Q: The target is a BMC domain-containing protein from Bacillota: MLNCELIHNPSPGSLQILKRKIHDRELAAYLETHRVEAVGLIQGQLAKILVAADIAEKVANVMVTEIAGSCPQHITMIAVFGSTSAVKVAIEAVQKRG

The starting antibody Fv, with its heavy (HC) and light (LC) chains each numbered sequentially, is: VH: QVQLQQPGAELVKPGASVKLSCKASGYTFTGYVMHWVKQRPGRGLEWIGRIFTGPSWIKYNEKFKSKATLTVDKPSSTAYMQLSSLTSEDSAVYYCARGWTIEIDSFDYWGQGTTVTVSS VL: QAVVTQESALTTSPGETVTLTCRSSTGAVTEGHEPNWVQEKPDHLFTGLIGGTSNRLPGVPARFSGSLIGNKAALTITGAQTEDEAIYFCALVYNGLWVFGGGTKLTVL

Backbone model:
């Protein structure tokens, strides 16, 4: 079961929380200096999340990265970055296949 | 002001490889995507692929996946495309174009293009 | 493979409004295709005009506007000028990959 959320024009505070949980240092640095139009958040079991990441990258013009956090019983989260329309396409495709 | 500098021409032999450069200036190189586009007369434009110049995330058009290799050199703010196993079908003008911000993906600034001529 | 189709040529006059269209072989063009418009002038001078359907890119004159009309993406030039004589390409995203149209040669007489 995957939980999917979309943040439009994320607030400075929500972005700060997000940036602290991104292990990719180059992406985190990018987010310090650029506006973020949309963020898709997809959370679930690791196997389903790996499938969701693959679907998102294949169906939409987005970047996908893992969001670090507590992980009891292999629950993980990915973030999907792009335009609002691109992120919506990614989330819809993930929900239809997953 | 944003500029993408490409060499004007490359003359190469069939079967060889060539590495095309695109030197960026006037903006924070690592904050953007670099697209590569092929133009042949009468054939319009073909998108080759893109590389996110910060994180090394690359996406290729499947048609070019075995032909093109995209890289960047962050200290020199330069993007590269290597074309391998050249044939006459690879004779074209190749452009770099800056794109994709988190806000809007685009092809906003373009280089002048490098004309690659493959001849025996 | 998806095909993006544009008018091959259009003619207009200075001061007139002209609309170029961009059609998808897969169906209606939507915001999810991220329609882009690019201008090519002589000597390989390419300039981005529109991204994300309707967003004017840096330095682009206000006479250029982008939209979705019917099932197509559209570039409208309101009050065309002689310097607008050029080839105009649209680009659409399919499965995360960009596809360019064949280009429209706009003549301004």

A: All structures and outcomes here come from model predictions, not experiments.

Q: Do HC W57R, HC I102F and LC G96A together weaken or strengthen binding?

A: They strengthen predicted binding, and this mutant becomes the running best. In CDR-H3, HC Phe102 keeps isoleucine's contacts with target Tyr30 and Val36, adds Leu27, Leu31, Met63 and Phe81, and forms a backbone hydrogen bond with Glu37. In CDR-H2, HC Arg57 trades tryptophan's packing for salt bridges to target Asp24 and Glu57. In CDR-L3, LC Ala96 turns a faint contact into packing on target Ala60 and hydrogen bonds to Val59 and Asn61. A ring suits the hydrophobic patch and a positive charge suits the acids, but their contributions cannot be separated.

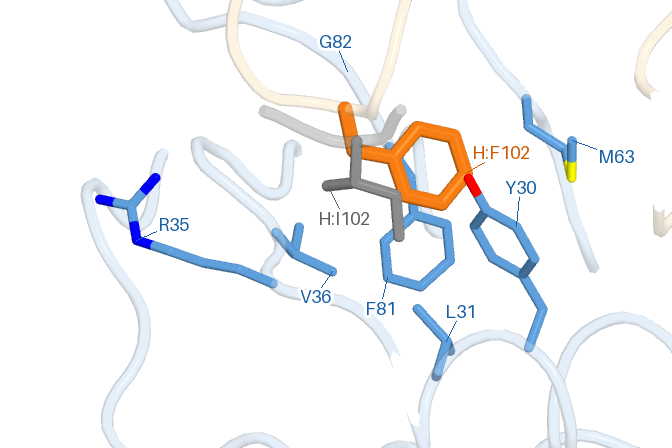
HC I102F near target Tyr30, Val36, Met63 and Phe81, with the old side chain gray, the new one orange and target residues blue. In every panel, a dashed line is a polar contact in that particular model; a bond that most other predictions lack is treated as absent in the text.

Q: Describe how the mutant with HC Y32R, LC E31M and LC G32A binds compared with the running best.

A: It is predicted to bind more weakly. HC Arg32 only brushes the target, as tyrosine did. In CDR-L1, LC Met31 loses glutamate's slight contact with target Ser85, and LC Ala32 still just grazes Val89. Nothing substantial is gained, while LC Ala96 loses its hydrogen bond to target Asn61.

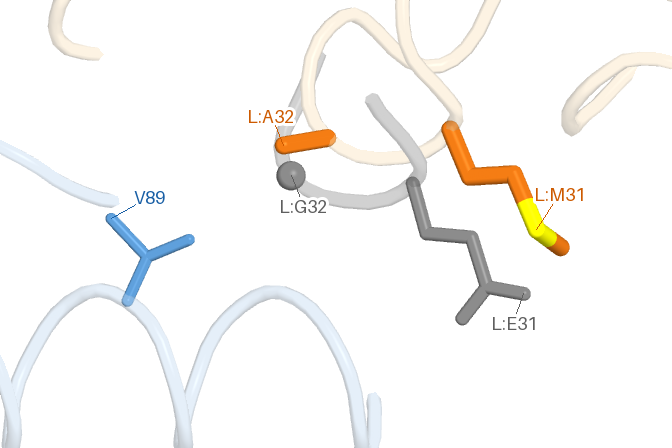
LC G32A and LC E31M near target Val89.

Q: If HC W100N, HC E103W and LC A96I were made, would binding suffer?

A: Yes, predicted binding would suffer. HC Trp103 packs on target Arg35 and Glu37 but gives up glutamate's salt bridge to Arg35. LC Ile96 still rests on target Ala60 but loses both of alanine's hydrogen bonds, perhaps because its branching displaces the backbone. HC Asn100 adds only a faint contact with target Tyr30.

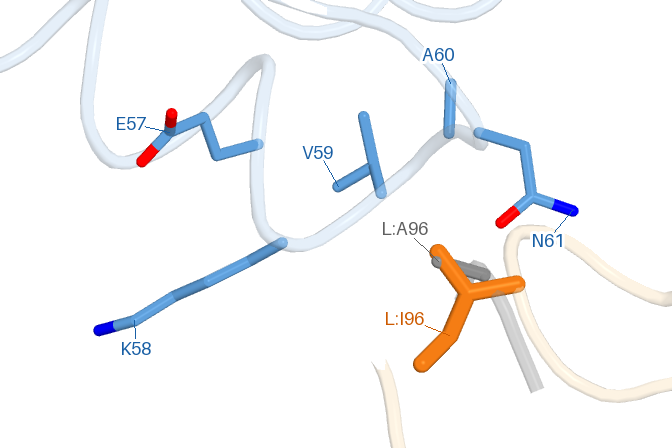
LC A96I beside target Val59, Ala60 and Asn61.

Q: How do HC G31Q, HC W100F and LC A96F alter recognition of the target?

A: Predicted recognition worsens sharply, and no reliable complex emerges. HC Gly31 and LC Ala96 both hydrogen-bonded to the target through their backbones, so larger side chains may crowd these close approaches. HC Trp100 had no stable contact to lose.

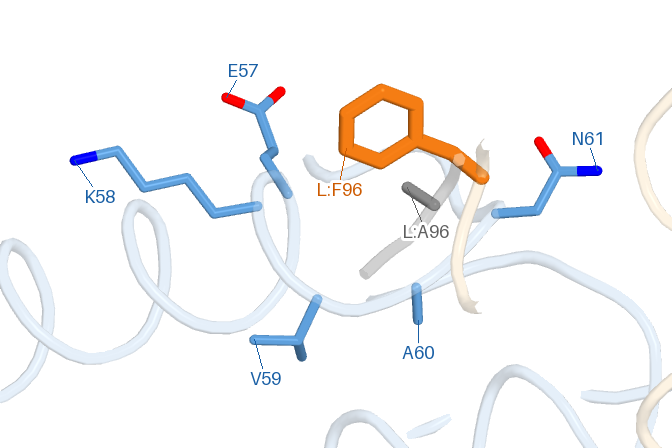
LC A96F beside target Lys58, Val59, Ala60 and Asn61.

Q: True or false: with HC G54F, HC W100T and LC W98V, the antibody binds less well than the running best.

A: True, according to the prediction. HC Phe54 packs on target Glu26, which glycine only skimmed, and HC Thr100 grazes Tyr30. However, LC Val98 loses tryptophan's light contact with target Asn61, and the salt bridge from HC Arg57 to Asp24 disappears. Removing two tryptophans might also loosen the loops.

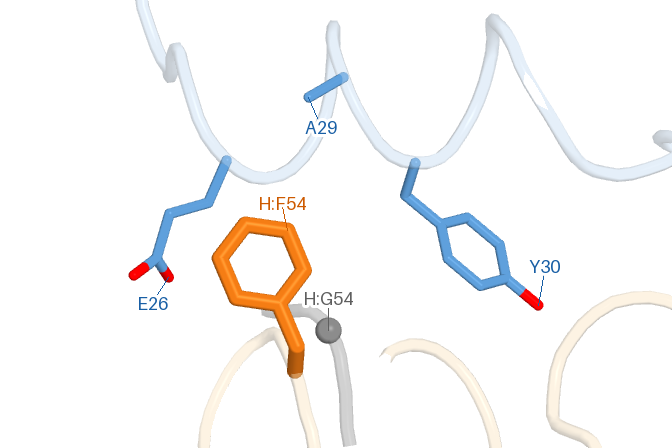
HC G54F near target Glu26, Ala29 and Tyr30.

Q: Is binding better after HC F52W, or not?

A: Not better; it is predicted to be about the same, so the phenylalanine stays. Either ring packs on target Met63. Two polar contacts elsewhere disappear without evident cost.

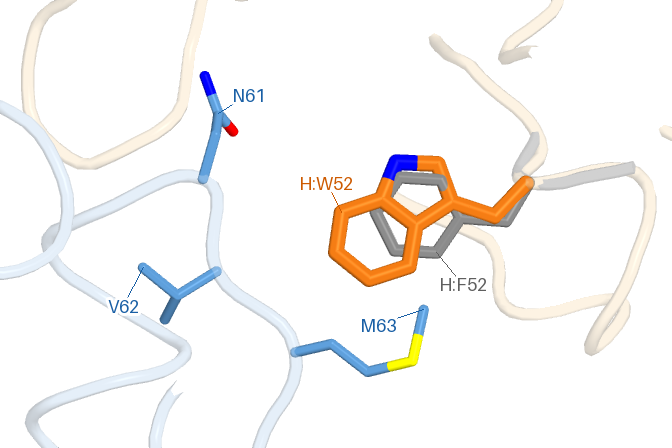
HC F52W near target Asn61, Val62 and Met63.

Q: Does HC P55L weaken or strengthen binding?

A: It weakens predicted binding. The CDR-H2 proline packs on target Glu26, Tyr30 and Met63, and leucine loses Tyr30. Hydrogen bonds from HC Arg50 and LC Ala96 to target Asn61 also go. Proline's compact, rigid ring probably helps shape this loop.

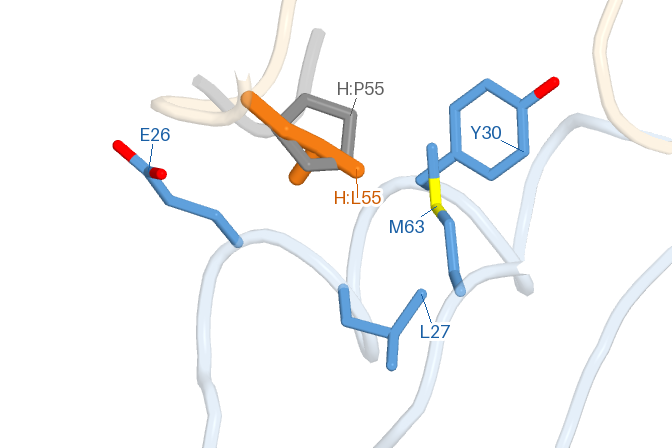
HC P55L among target Glu26, Leu27, Tyr30 and Met63.

Q: Describe how the mutant with HC G54R, HC P55R and LC V93H compares with the running best.

A: It is predicted to bind far more weakly, with no dependable placement on the target. Two long, charged side chains replace the glycine and proline beside target Glu26, plausibly disrupting the turn despite that nearby acid. LC Val93 had only grazed target Asn61, and the histidine's role is unclear.

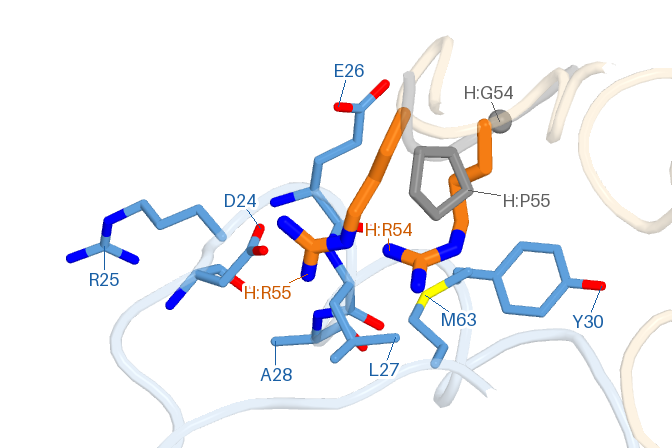
HC G54R and HC P55R, laid onto the earlier design's pose, near target Asp24, Glu26 and Tyr30.

Q: If LC G32L were made, would binding suffer?

A: No, it is predicted to hold about steady, and the change is not kept. Leucine packs on target Ser85, Lys88 and Val89, a helix that glycine hardly reached. Meanwhile, hydrogen bonds from HC Gly31 to target Tyr30 and HC Asp105 to Asn61 are lost, possibly offsetting the gain.

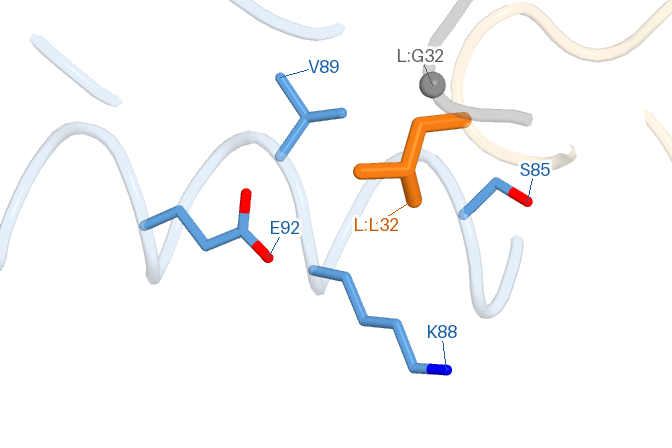
LC G32L against target Ser85, Lys88 and Val89.

Q: How does HC G31S alter recognition?

A: Predicted recognition is essentially unchanged, so the running best stands. The backbone hydrogen bond at this CDR-H1 position moves from target Tyr30 to His34, and HC Asp105 loses its bond to Asn61. There seems to be room for a small polar side chain.

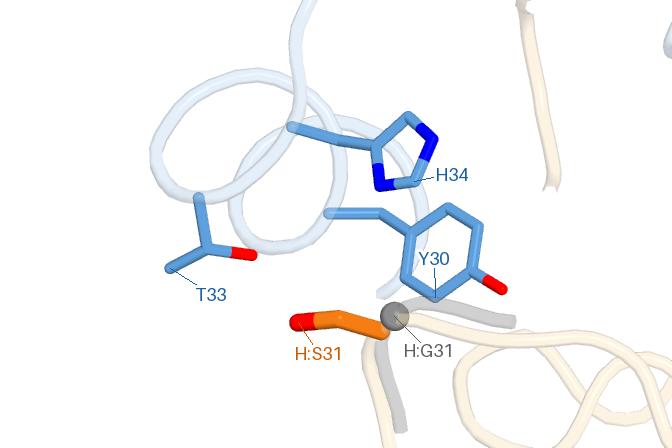
HC G31S near target Tyr30, Thr33 and His34.

Q: True or false: with HC G31E, HC K59D and LC G32P, the antibody binds less well than the running best.

A: True; predicted binding is far worse, and the complex cannot be placed confidently. HC Lys59 donated a hydrogen bond to the backbone of target Glu57. Aspartate cannot replace it and may be repelled by that acid. Glutamate could also crowd the approach to target Tyr30, and proline could distort CDR-L1.

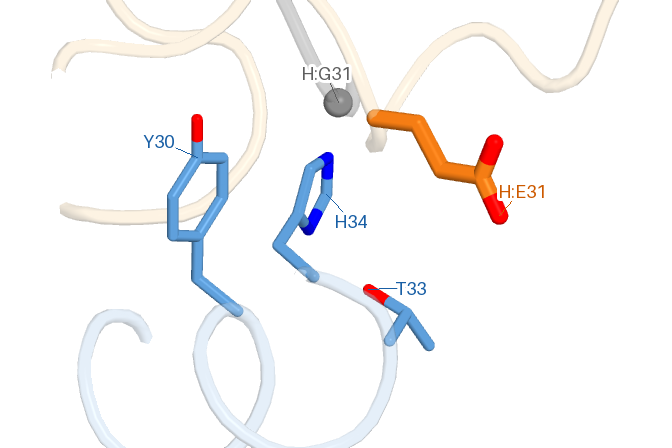
HC G31E near target Tyr30, Thr33 and His34.

Q: Is binding better after HC P55K, HC F102W and LC A96L, or not?

A: Not better. It is predicted to be much worse, with no trustworthy bound arrangement. All three changes enlarge well-seated residues: HC Pro55 on target Tyr30 and Met63, HC Phe102 in the hydrophobic patch, and LC Ala96 on Ala60. Crowding is plausible at any of them.

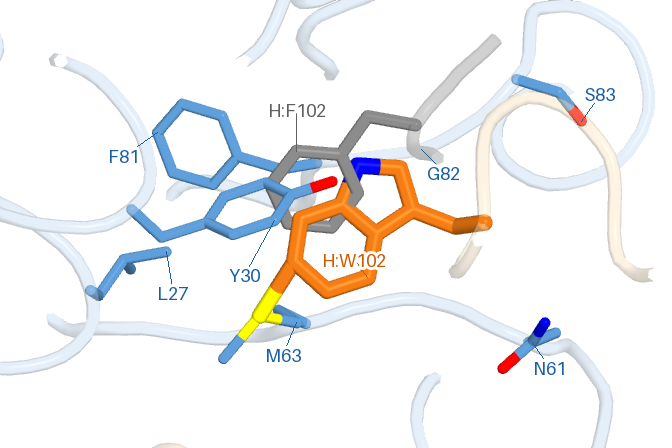
HC F102W among target Leu27, Tyr30, Met63 and Phe81.

Q: Do HC G31S, HC R50F and HC E103V weaken or strengthen binding?

A: They strengthen predicted binding, and all three enter the running best. HC Ser31 now keeps the backbone bond to target Tyr30 while also bonding to and packing on His34. HC Phe50 packs on target Asn61, where arginine made a hydrogen bond. HC Val103 gives up the salt bridge to target Arg35, so that pairing appears dispensable. Serine alone made little difference, suggesting that the gain involves the other changes.

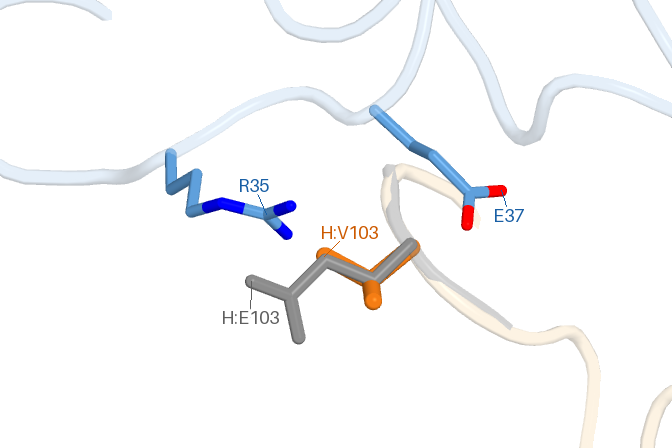
HC E103V near target Arg35 and Glu37.

Q: Describe how the LC N95I mutant binds compared with the running best.

A: It is predicted to bind much more weakly, with no convincing docked structure. The asparagine only brushed target Lys58 and Val59, so its contacts do not explain this. Branched isoleucine may distort CDR-L3 next to LC Ala96.

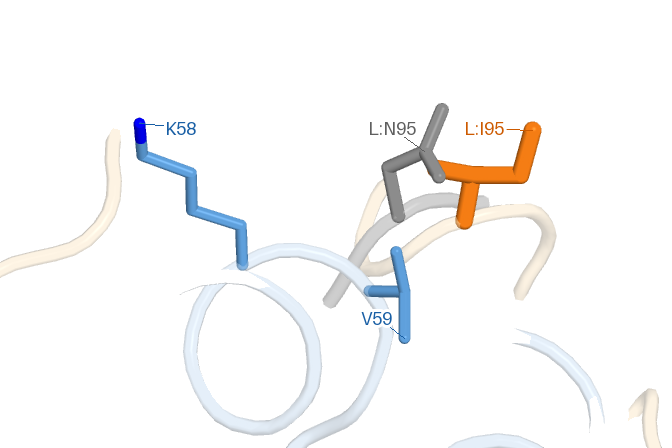
LC N95I near target Lys58 and Val59.

Q: If HC D105Y were made, would binding suffer?

A: No, predicted binding would improve, making this the running best. Aspartate was scarcely reaching target Asn61. Tyrosine packs on target Asn61, Ser83 and Ala86 and hydrogen-bonds to the backbones of the first two. A long ring with a polar tip appears well suited to bridging these loops.

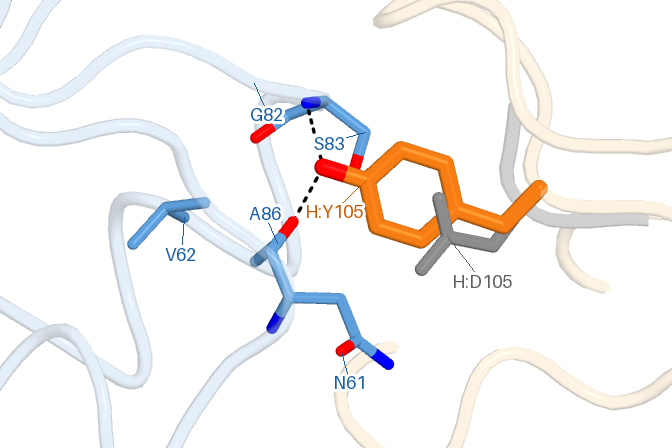
HC D105Y among target Asn61, Ser83 and Ala86.

Q: How does HC P55R alter recognition?

A: Predicted recognition worsens greatly. Arginine gains a salt bridge to target Asp24 and still touches Met63, but loses proline's packing on Leu27 and Tyr30. HC Phe52 also leaves target Tyr30, and HC Ser31 leaves His34. As with leucine, replacing proline seems to unseat the binder from this helix.

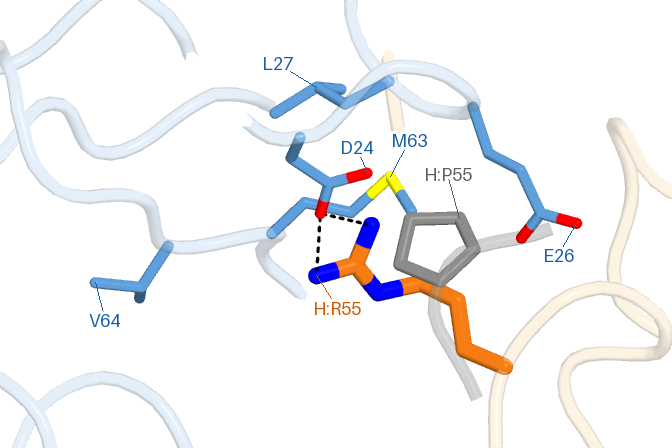
HC P55R near target Asp24, Leu27 and Met63, with the old binder laid onto the new pose.

Q: True or false: with HC F52W, HC Y105D and HC F107I, the antibody binds less well than the running best.

A: True; it is predicted to bind far less well. HC Asp105 only skims target Asn61, Ser83 and Ala86, giving up tyrosine's packing and hydrogen bonds. HC Trp52 shifts from target Tyr30 to Asn61, Val62 and Met63, and neither residue at HC 107 makes steady contact. Losing the tyrosine probably matters, given its effect alone, though the other changes may contribute.

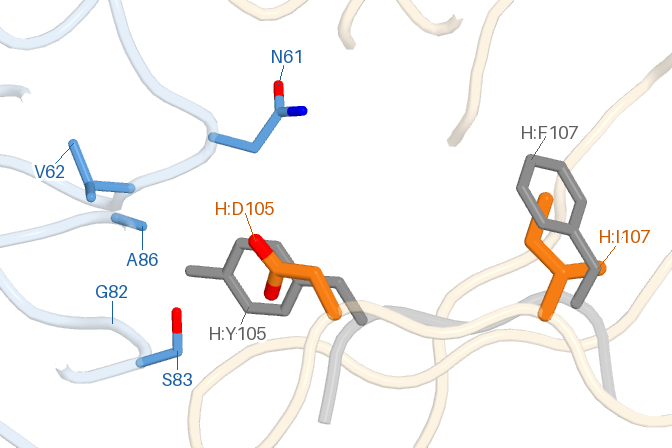
HC Y105D and HC F107I, with target Asn61, Ser83 and Ala86.

Q: Which design is best overall?

A: The one carrying HC G31S, R50F, W57R, I102F, E103V and D105Y with LC G96A. It is predicted to bind far better than the start, with a confidently modelled interface. Its sequence is: VH: QVQLQQPGAELVKPGASVKLSCKASGYTFTSYVMHWVKQRPGRGLEWIGFIFTGPSRIKYNEKFKSKATLTVDKPSSTAYMQLSSLTSEDSAVYYCARGWTFVIYSFDYWGQGTTVTVSS VL: QAVVTQESALTTSPGETVTLTCRSSTGAVTEGHEPNWVQEKPDHLFTGLIGGTSNRLPGVPARFSGSLIGNKAALTITGAQTEDEAIYFCALVYNALWVFGGGTKLTVL

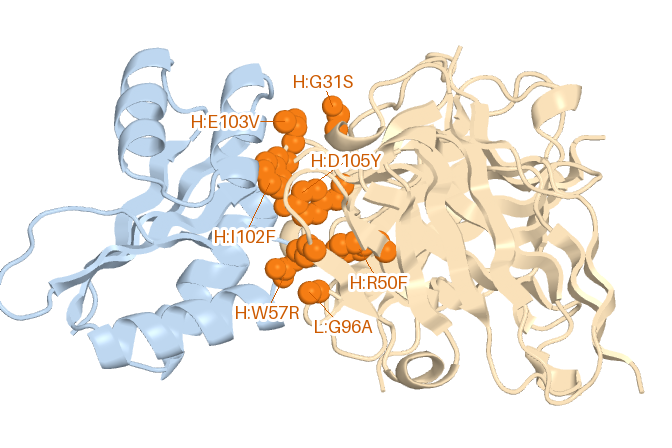
The final complex, with the target pale blue, the binder pale orange and side chains that differ from the start as orange spheres.

Q: What does this target want from a binder?

A: The predictions favor covering the hydrophobic patch of target Leu27, Tyr30, Val36 and Met63 with phenylalanine at HC 102 and proline at HC 55. They favor tyrosine at HC 105, bridging target Asn61 and Ser83. Positive side chains at HC 57 and HC 59 suit the area around target Glu57, while small ones at HC 31 and LC 96 allow backbone bonds to Tyr30 and Asn61.

The clearest changes to avoid are leucine or arginine at HC 55 and isoleucine at LC 95. Bulk at LC 96, long side chains at HC 31 and an acid at HC 59 also look unfavorable, though they appear only in combinations. An added contact or salt bridge is not expected to help if it displaces the packing already there.